The target is the competence protein TfoX from Bacilli, possibly a single domain of it.

Target sequence: MKISDMKNLGAINEEKLNSVGIKSAEELQSIGTEKAYLLVKDLVDDEACLHFLYALEGAIQDIPKKDLTDQQRTELRKLYQRAK

Starting nanobody, numbered sequentially along its chain: QVQLQESGGGSVQAGGSLTLSCAASGYTFSLLIIGWFRQAPGKENEGVAAISDNGGSTTYADSVKGRFTISRDNAKDTVYLRMNSLKPEDTAIYYCASGVILTLDKSRYLYWGQGTQVTVSS

In silico complex, binder last:
Amino acid sequence: MKISDMKNLGAINEEKLNSVGIKSAEELQSIGTEKAYLLVKDLVDDEACLHFLYALEGAIQDIPKKDLTDQQRTELRKLYQRAK
Amino acid sequence: QVQLQESGGGSVQAGGSLTLSCAASGYTFSLLIIGWFRQAPGKENEGVAAISDNGGSTTYADSVKGRFTISRDNAKDTVYLRMNSLKPEDTAIYYCASGVILTLDKSRYLYWGQGTQVTVSS
């Protein structure tokens, strides 16, 4: 399954993920949100934002990013701050 | 960008041993799969060994199983290839490379070192 067929993720996100070697939805799910975010931030886009983290987690869970719980958003915000 | 640098190459008699090192810089080294590849004169680049990001899984080409051991020390951002019982057929330029999937398929690796020569004499 293509990354751009997942919820929350379009062609631009797919291009960034492909450029770090993540080529499919199944690979993204296996690698996980934290590793995918850190790889993109460090190797492709130092300005990777918190909304990208929400998009990744929602995509992996197969839900719209707006449907993430407050607890999920809090944990992703902690990751975002640690990676700054 | 991930920068990878191999070291430890050299000349050795058949039956001898060498240990190659692949040093990397970058925050994400502990997130990366590292593979060793080799290219002999006139031959295609081939996968030798690869190791998962946490070191928990490894894979080897059949031609080196039992002789070569891949390991990593993420505190030092370094991957090692210990090569025992070397044969003339092991003569090649050895490259380390990084990717995100544990495989010996060179097309899945993005960042490549400059290579180090290993020569095994009869």
């Amino acid at each position: 399954m293509k990354i751009s067929d997942m919820k929350n993720l379009g062609a631009i996100n797919e291009e960034k993920l492909n450029s770090v070697g993540i080529k499919s939805a199944e690979e993204l799910q296996s690698i996980g949100t934290e590793k995918a975010y850190l790889l993109v931030k460090d190797l492709v886009d130092d300005e990777a934002c918190l909304h990208f983290l929400y998009a990744l987690e929602g995509a992996i869970q197969d839900i719209p990013k707006k449907d993430l719980t407050d607890q999920q958003r809090t944990e992703l915000r902690k990751l975002y701050q640690r990676a700054k | 960008q991930v920068q990878l640098q191999e070291s430890g190459g050299g000349s050795v008699q058949a039956g001898g041993s060498l240990t190659l090192s692949c040093a990397a810089s970058g925050y994400t080294f502990s997130l990366l799969i590292i593979g060793w590849f080799r290219q002999a004169p006139g031959k295609e680049n081939e996968g030798v060994a690869a190791i998962s990001d946490n070191g928990g899984s490894t894979t080897y080409a059949d031609s080196v199983k039992g002789r070569f051991t891949i390991s990593r020390d993420n505190a030092k951002d370094t991957v090692y290839l210990r090569m025992n019982s070397l044969k003339p057929e092991d003569t090649a330029i050895y490259y380390c490379a990084s990717g995100v999937i544990l495989t010996l398929d060179k097309s899945r690796y993005l960042y490549w070192g400059q290579g180090t020569q290993v020569t095994v004499s009869s």

Every structure and every shift in binding described here is computed rather than measured.

## Candidate 1: T28L and L31F

Bearing T28L and L31F in CDR1, the binder is predicted to hold the target less strongly than the starting design, our current lead. The binder's T28 rests against the target's D42, and leucine there also reaches L39. At position 31, phenylalanine lies against the target's K35 and L38, just as leucine does. Meanwhile, framework residue V2 loses the target's L43. The added bulk brings no net benefit, though we cannot tell which change is responsible.

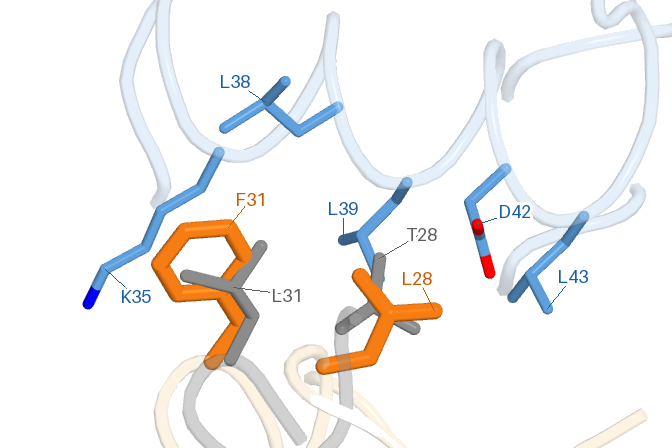
T28L and L31F beside the target's K35, L38, L39, D42 and L43, with old side chains in gray, new ones in orange and target residues in blue. Only one of the repeated predictions is pictured each time, with dashes for its possible hydrogen bonds; a bond that most other predictions lack is treated as absent in the text.

## Candidate 2: R108N

Next we look at R108N in CDR3, and the prediction is reduced binding. The binder's R108 forms a salt bridge with the target's E27 and a hydrogen bond to the backbone of G21. Asparagine is shorter and uncharged, so it probably cannot do both jobs. This candidate has no reliable pose in which to check that.

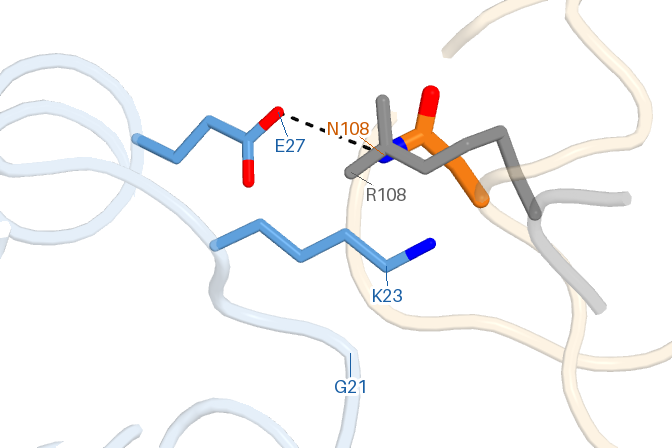
R108N with the target's G21, K23 and E27.

## Candidate 3: R108N and L110N

When R108N and L110N are introduced together, the modelled complex is much weaker. In the current lead, L110 of CDR3 sits against the target's V20, a hydrophobic contact that asparagine would suit poorly. The binder's placement is uncertain, but the drop exceeds that of R108N alone, suggesting that the leucine contributes too.

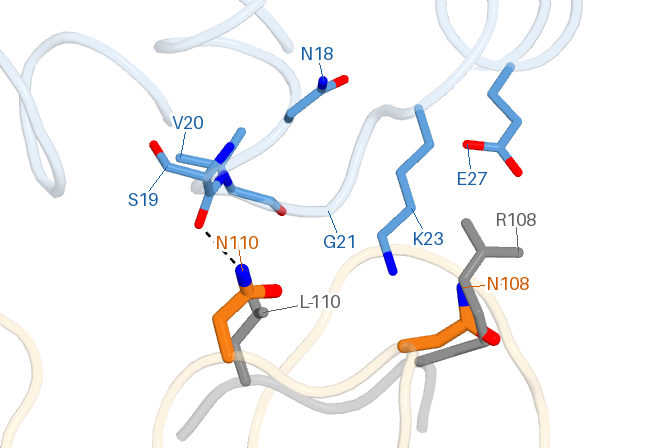
R108N and L110N with target residues N18 to G21, K23 and E27.

## Candidate 4: N54S and L110N

In the variant with N54S and L110N, predicted recognition of the target is poorer. The binder's N54, in CDR2, has no consistent target contact, whereas L110 has the target's V20. That makes the lost leucine the likelier cause, although the changes come as a pair and yield no dependable structure.

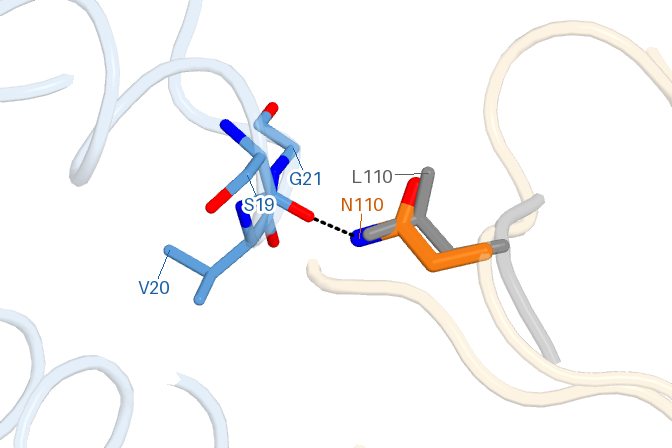
L110N with the target's S19, V20 and G21.

## Candidate 5: T28G

For T28G, expected affinity goes down. Without a side chain, position 28 only grazes the target's D42. The binder's L31 trades the target's K35 for L39, its I101 gains I31, and its V2 loses L43. Threonine may help seat CDR1, and the new contacts apparently do not make up for removing it.

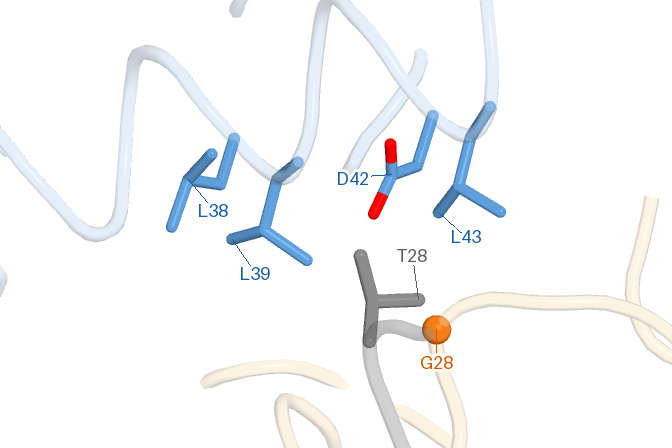
T28G with the target's L38, L39, D42 and L43.

## Candidate 6: D53T

With D53T in CDR2, the binder is predicted to bind far less strongly. Its D53 makes a salt bridge with K35, on a helix of the target. Threonine can hydrogen-bond but has no negative charge to offer the lysine. That is a plausible explanation, though no clear binding arrangement emerges.

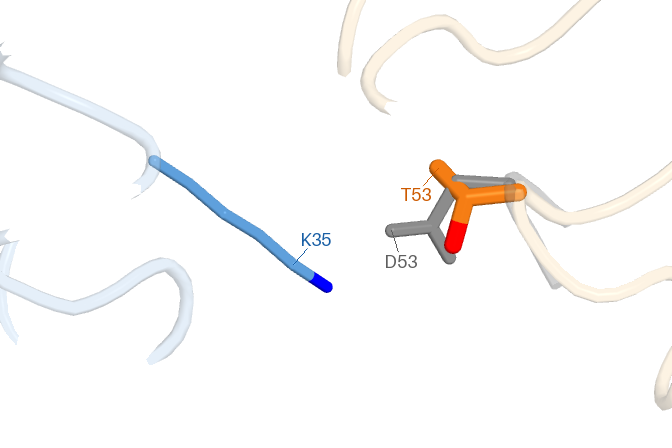
D53T with the target's K35.

## Candidate 7: T28L

Here we take T28L alone, and the computed verdict is reduced binding. The contact between the binder's T28 and the target's D42 gives way to an unresolved pose. Since glycine and leucine both fall short, this spot seems to prefer a small polar side chain beside the aspartate.

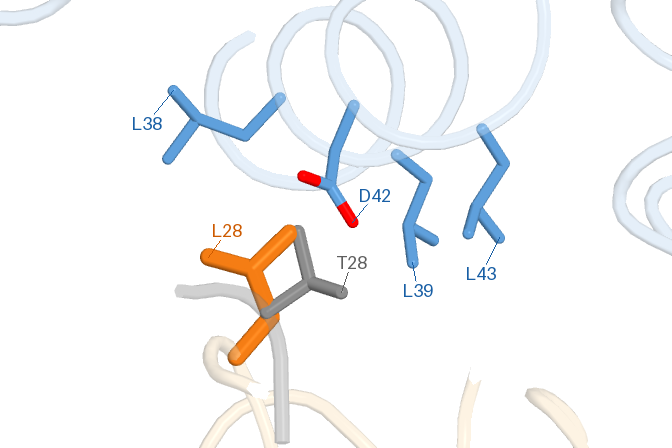
T28L with the target's L38, L39, D42 and L43.

## Candidate 8: D53A

When D53A is introduced, the predicted complex is far weaker. Alanine cannot form the salt bridge to the target's K35, and the binder again lacks a trustworthy placement. Two different neutral replacements now cost heavily, which points to the charge pair as an anchor.

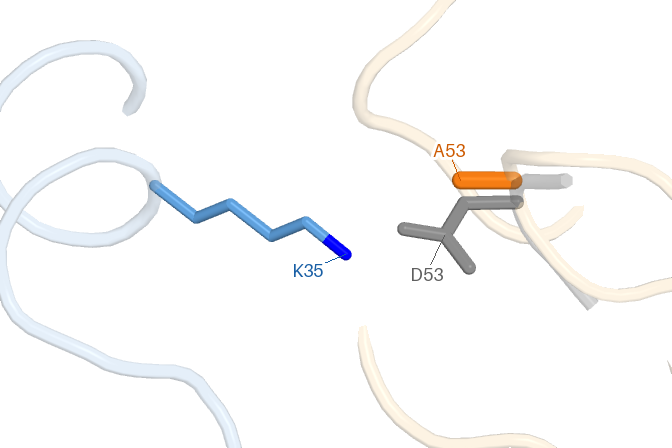
D53A with the target's K35.

## Candidate 9: L110V

In the L110V variant, modelled recognition is essentially intact. Leucine rests on the target's V20, while the shorter valine just brushes S19, V20 and G21. Elsewhere, the binder's L31 picks up the target's L39. A smaller hydrophobic residue seems tolerable here, but it offers no advantage, so the starting design remains the current lead.

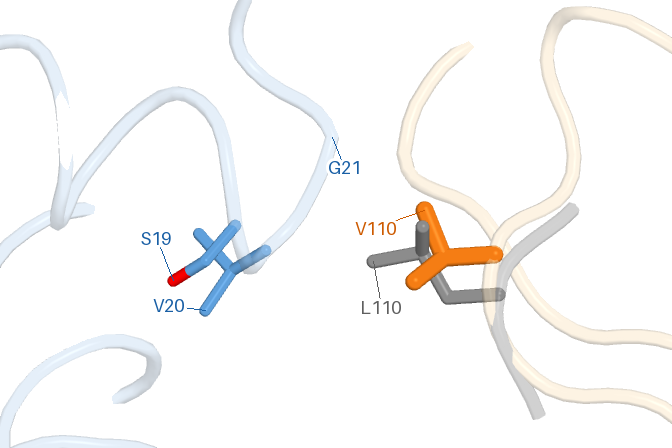
L110V with the target's S19, V20 and G21.

## Candidate 10: L32F

For L32F in CDR1, expected affinity goes up. The binder's L32 scarcely reaches the target's L39, whereas phenylalanine lies against both L39 and L43. The larger ring probably covers this hydrophobic stretch of helix more fully.

The neighbours adjust as well. The binder's T28 gains hydrogen bonds to the target's D42, one of them through backbone, and its L31 settles against L39. Three packing contacts with the target go: V2 on L43, L31 on K35, and V100 on I31. We carry L32F forward as the current lead.

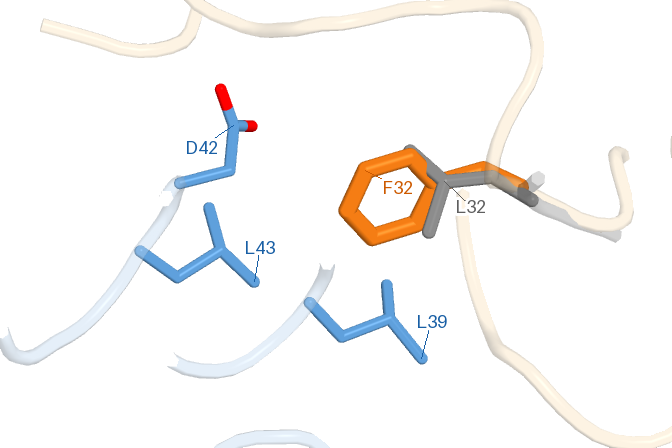
L32F with the target's L39, D42 and L43.

## Candidate 11: R108N and L110N

Bearing R108N and L110N, now on top of F32, the binder is predicted to bind less strongly than the current lead. This time we have a pose to inspect. N108 only skims the target's K23 and E27, without arginine's salt bridge or its bond to G21. N110 exchanges packing on the target's V20 for a hydrogen bond to the backbone of S19.

The binder's S107 also gains a backbone hydrogen bond with the target's K23, and its V100 recovers I31. These additions appear to be worth less than what is lost.

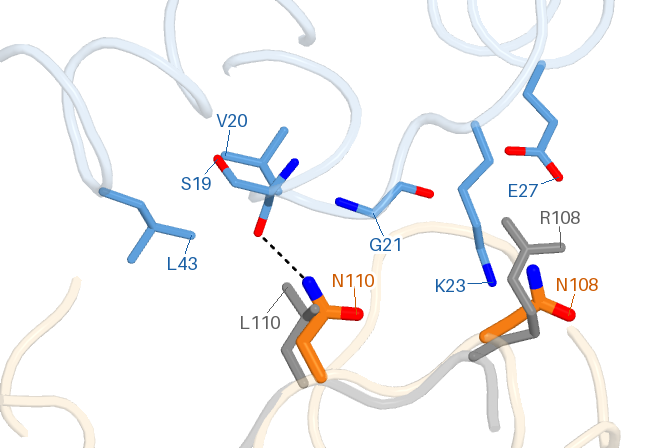
R108N and L110N with the target's S19, V20, G21, K23, E27 and L43.

## Candidate 12: F32I and R108L

We turn to F32I with R108L, and the prediction is sharply reduced binding. Isoleucine removes the ring that covers the target's L39 and L43, and leucine can supply neither of arginine's polar links to G21 and E27. With two contact sites altered and no reliable pose, we cannot divide the loss between them.

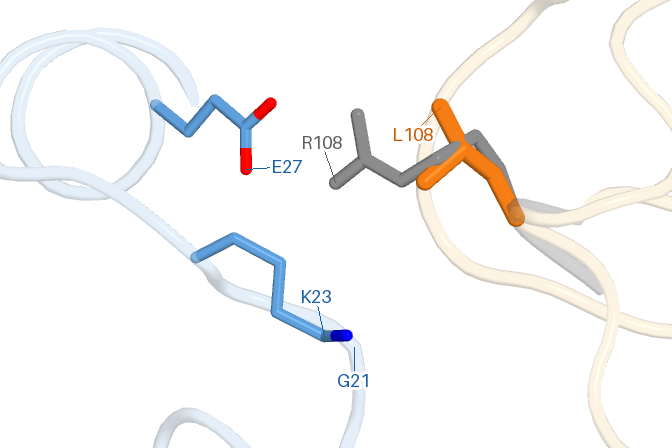
R108L with the target's G21, K23 and E27, the variant laid onto the earlier design's pose.

## Candidate 13: I101Y

When I101Y is introduced in CDR3, the computed complex is weaker. Isoleucine rests against the target's E27. Tyrosine keeps that contact, adds a hydrogen bond to the backbone of E27 and reaches I31. The contacts do not explain the decline, and they show that touching more of the target need not help.

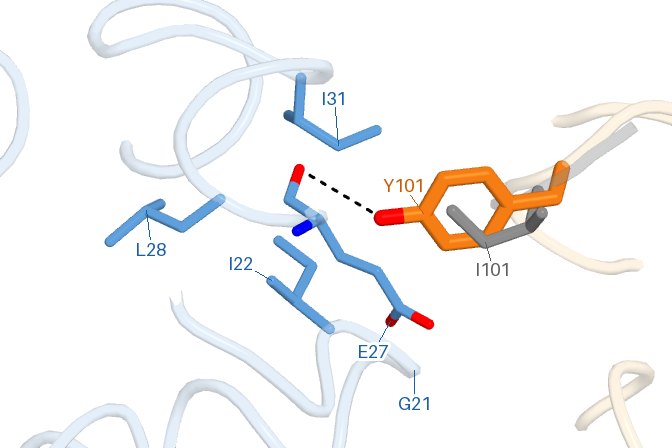
I101Y with the target's G21, I22, E27, L28 and I31.

## Candidate 14: Y27K and Y111V

In the variant with Y27K in CDR1 and Y111V in CDR3, predicted recognition is poorer. The binder's Y27 lightly touches the target's D42 and L43. Lysine only grazes D42, forming no salt bridge despite its charge. Y111 lies against the target's L43, while valine finds no lasting partner.

The binder's T28 also loses its backbone hydrogen bond with D42, though its V100 regains the target's I31. Uncovering L43 may be the cost, but neither change is tested alone.

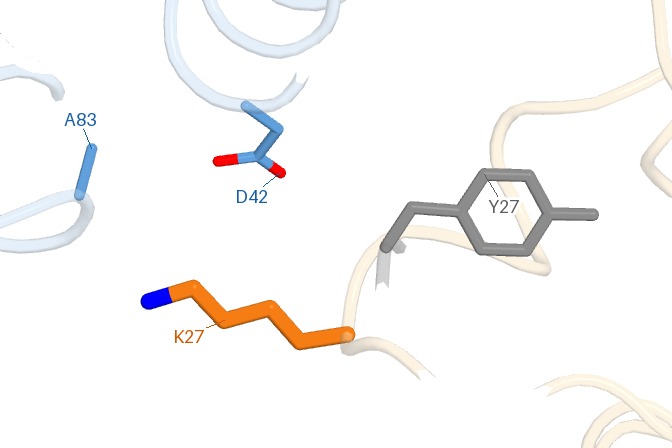
Y27K with the target's D42 and A83, the old binder laid onto the new pose.

## Candidate 15: Y109F

For Y109F in CDR3, expected affinity stays about level. Neither ring has a steady contact with the target, so the hydroxyl seems dispensable. The binder's V100 regains the target's I31 with no evident benefit, and the current lead stays as it is.

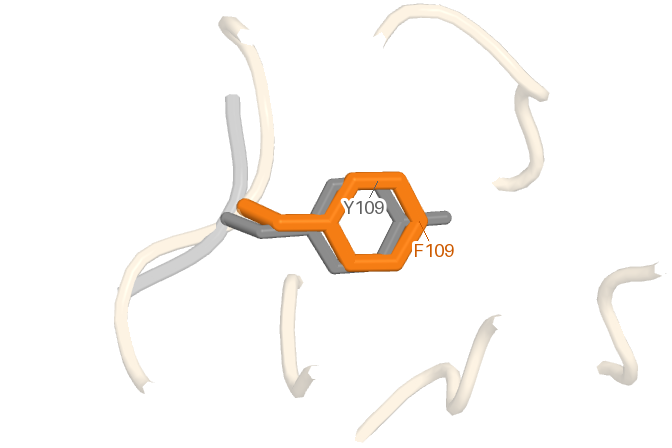
Y109F, with no target residue close enough to be drawn.

## Candidate 16: L31M

With L31M, the binder is predicted to hold the target less strongly. Both side chains lie against the target's L38, L39 and D42, and both residues make a backbone hydrogen bond with K35, so the local contacts offer no explanation. Methionine's flexibility could carry a cost. The binder's R108 also comes close to the target's K23, which may add repulsion between two positive charges.

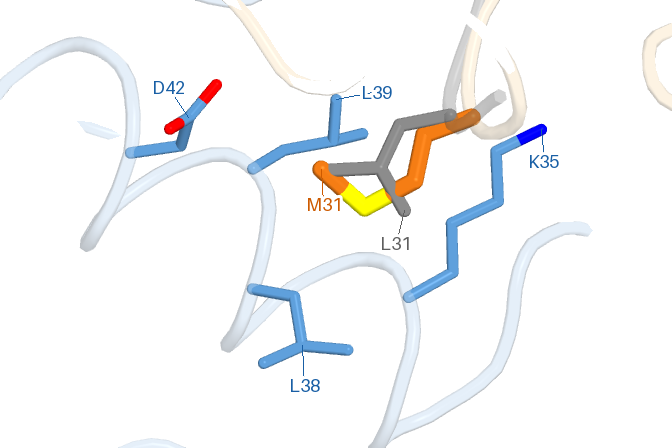
L31M with the target's K35, L38, L39 and D42.

## Candidate 17: F32W and Y109F

Now we look at F32W with Y109F, and the prediction is greatly enhanced binding. Tryptophan sits on the same target residues as phenylalanine, L39 and L43, while position 109 still has no steady contact. The binder's V100 regains the target's I31, but that also happens with Y109F alone, which leaves predicted binding about the same.

The gain therefore most likely comes from tryptophan, whose broader ring may cover the two leucines more completely. We keep both changes.

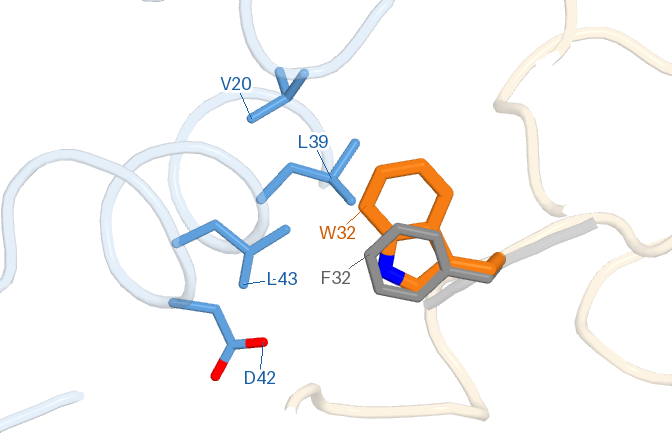
F32W with the target's V20, L39, D42 and L43.

## The resulting design

The best design overall is candidate 17, which differs from the start by L32W and Y109F. It is predicted to bind far more strongly than the starting nanobody, with moderate confidence in the modelled interface.

Its sequence: QVQLQESGGGSVQAGGSLTLSCAASGYTFSLWIIGWFRQAPGKENEGVAAISDNGGSTTYADSVKGRFTISRDNAKDTVYLRMNSLKPEDTAIYYCASGVILTLDKSRFLYWGQGTQVTVSS

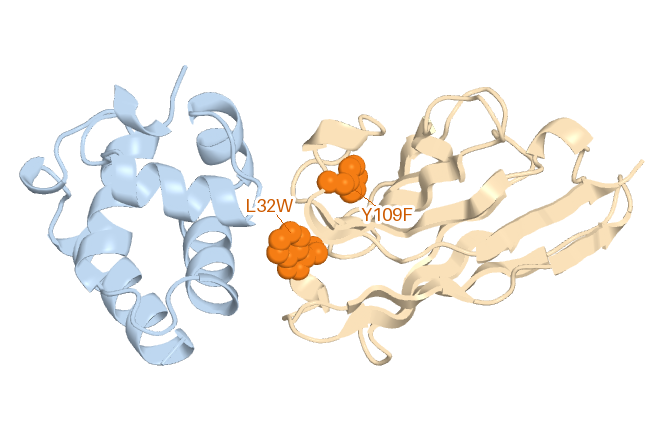
The whole final complex, with the target in pale blue, the binder in pale orange and the side chains that differ from the start as orange spheres.

## What this target wants

The predictions favor a large aromatic side chain at binder position 32, over the target's L39 and L43. Phenylalanine does better than leucine, and tryptophan appears better still. Around it, the binder's Y27 and Y111 also meet L43, its L31 lies against L38 and L39, and its small, polar T28 hydrogen-bonds to D42.

They also favor keeping two charge pairs: the binder's D53 with the target's K35, and the binder's R108 with the target's E27, where arginine also reaches the backbone of G21. In CDR3, modest hydrophobic residues suit the surface, with V100 on the target's G21, I31 and L39, I101 on E27 and I31, and leucine or valine at 110 near V20. Binder position 109 accepts tyrosine or phenylalanine.

The changes to avoid, by these predictions, are neutral residues at binder positions 53 and 108, glycine or leucine at 28, methionine at 31, tyrosine at 101 and probably asparagine at 110. Extra bulk seems to pay off specifically at position 32, where the starting leucine falls short of a hydrophobic patch.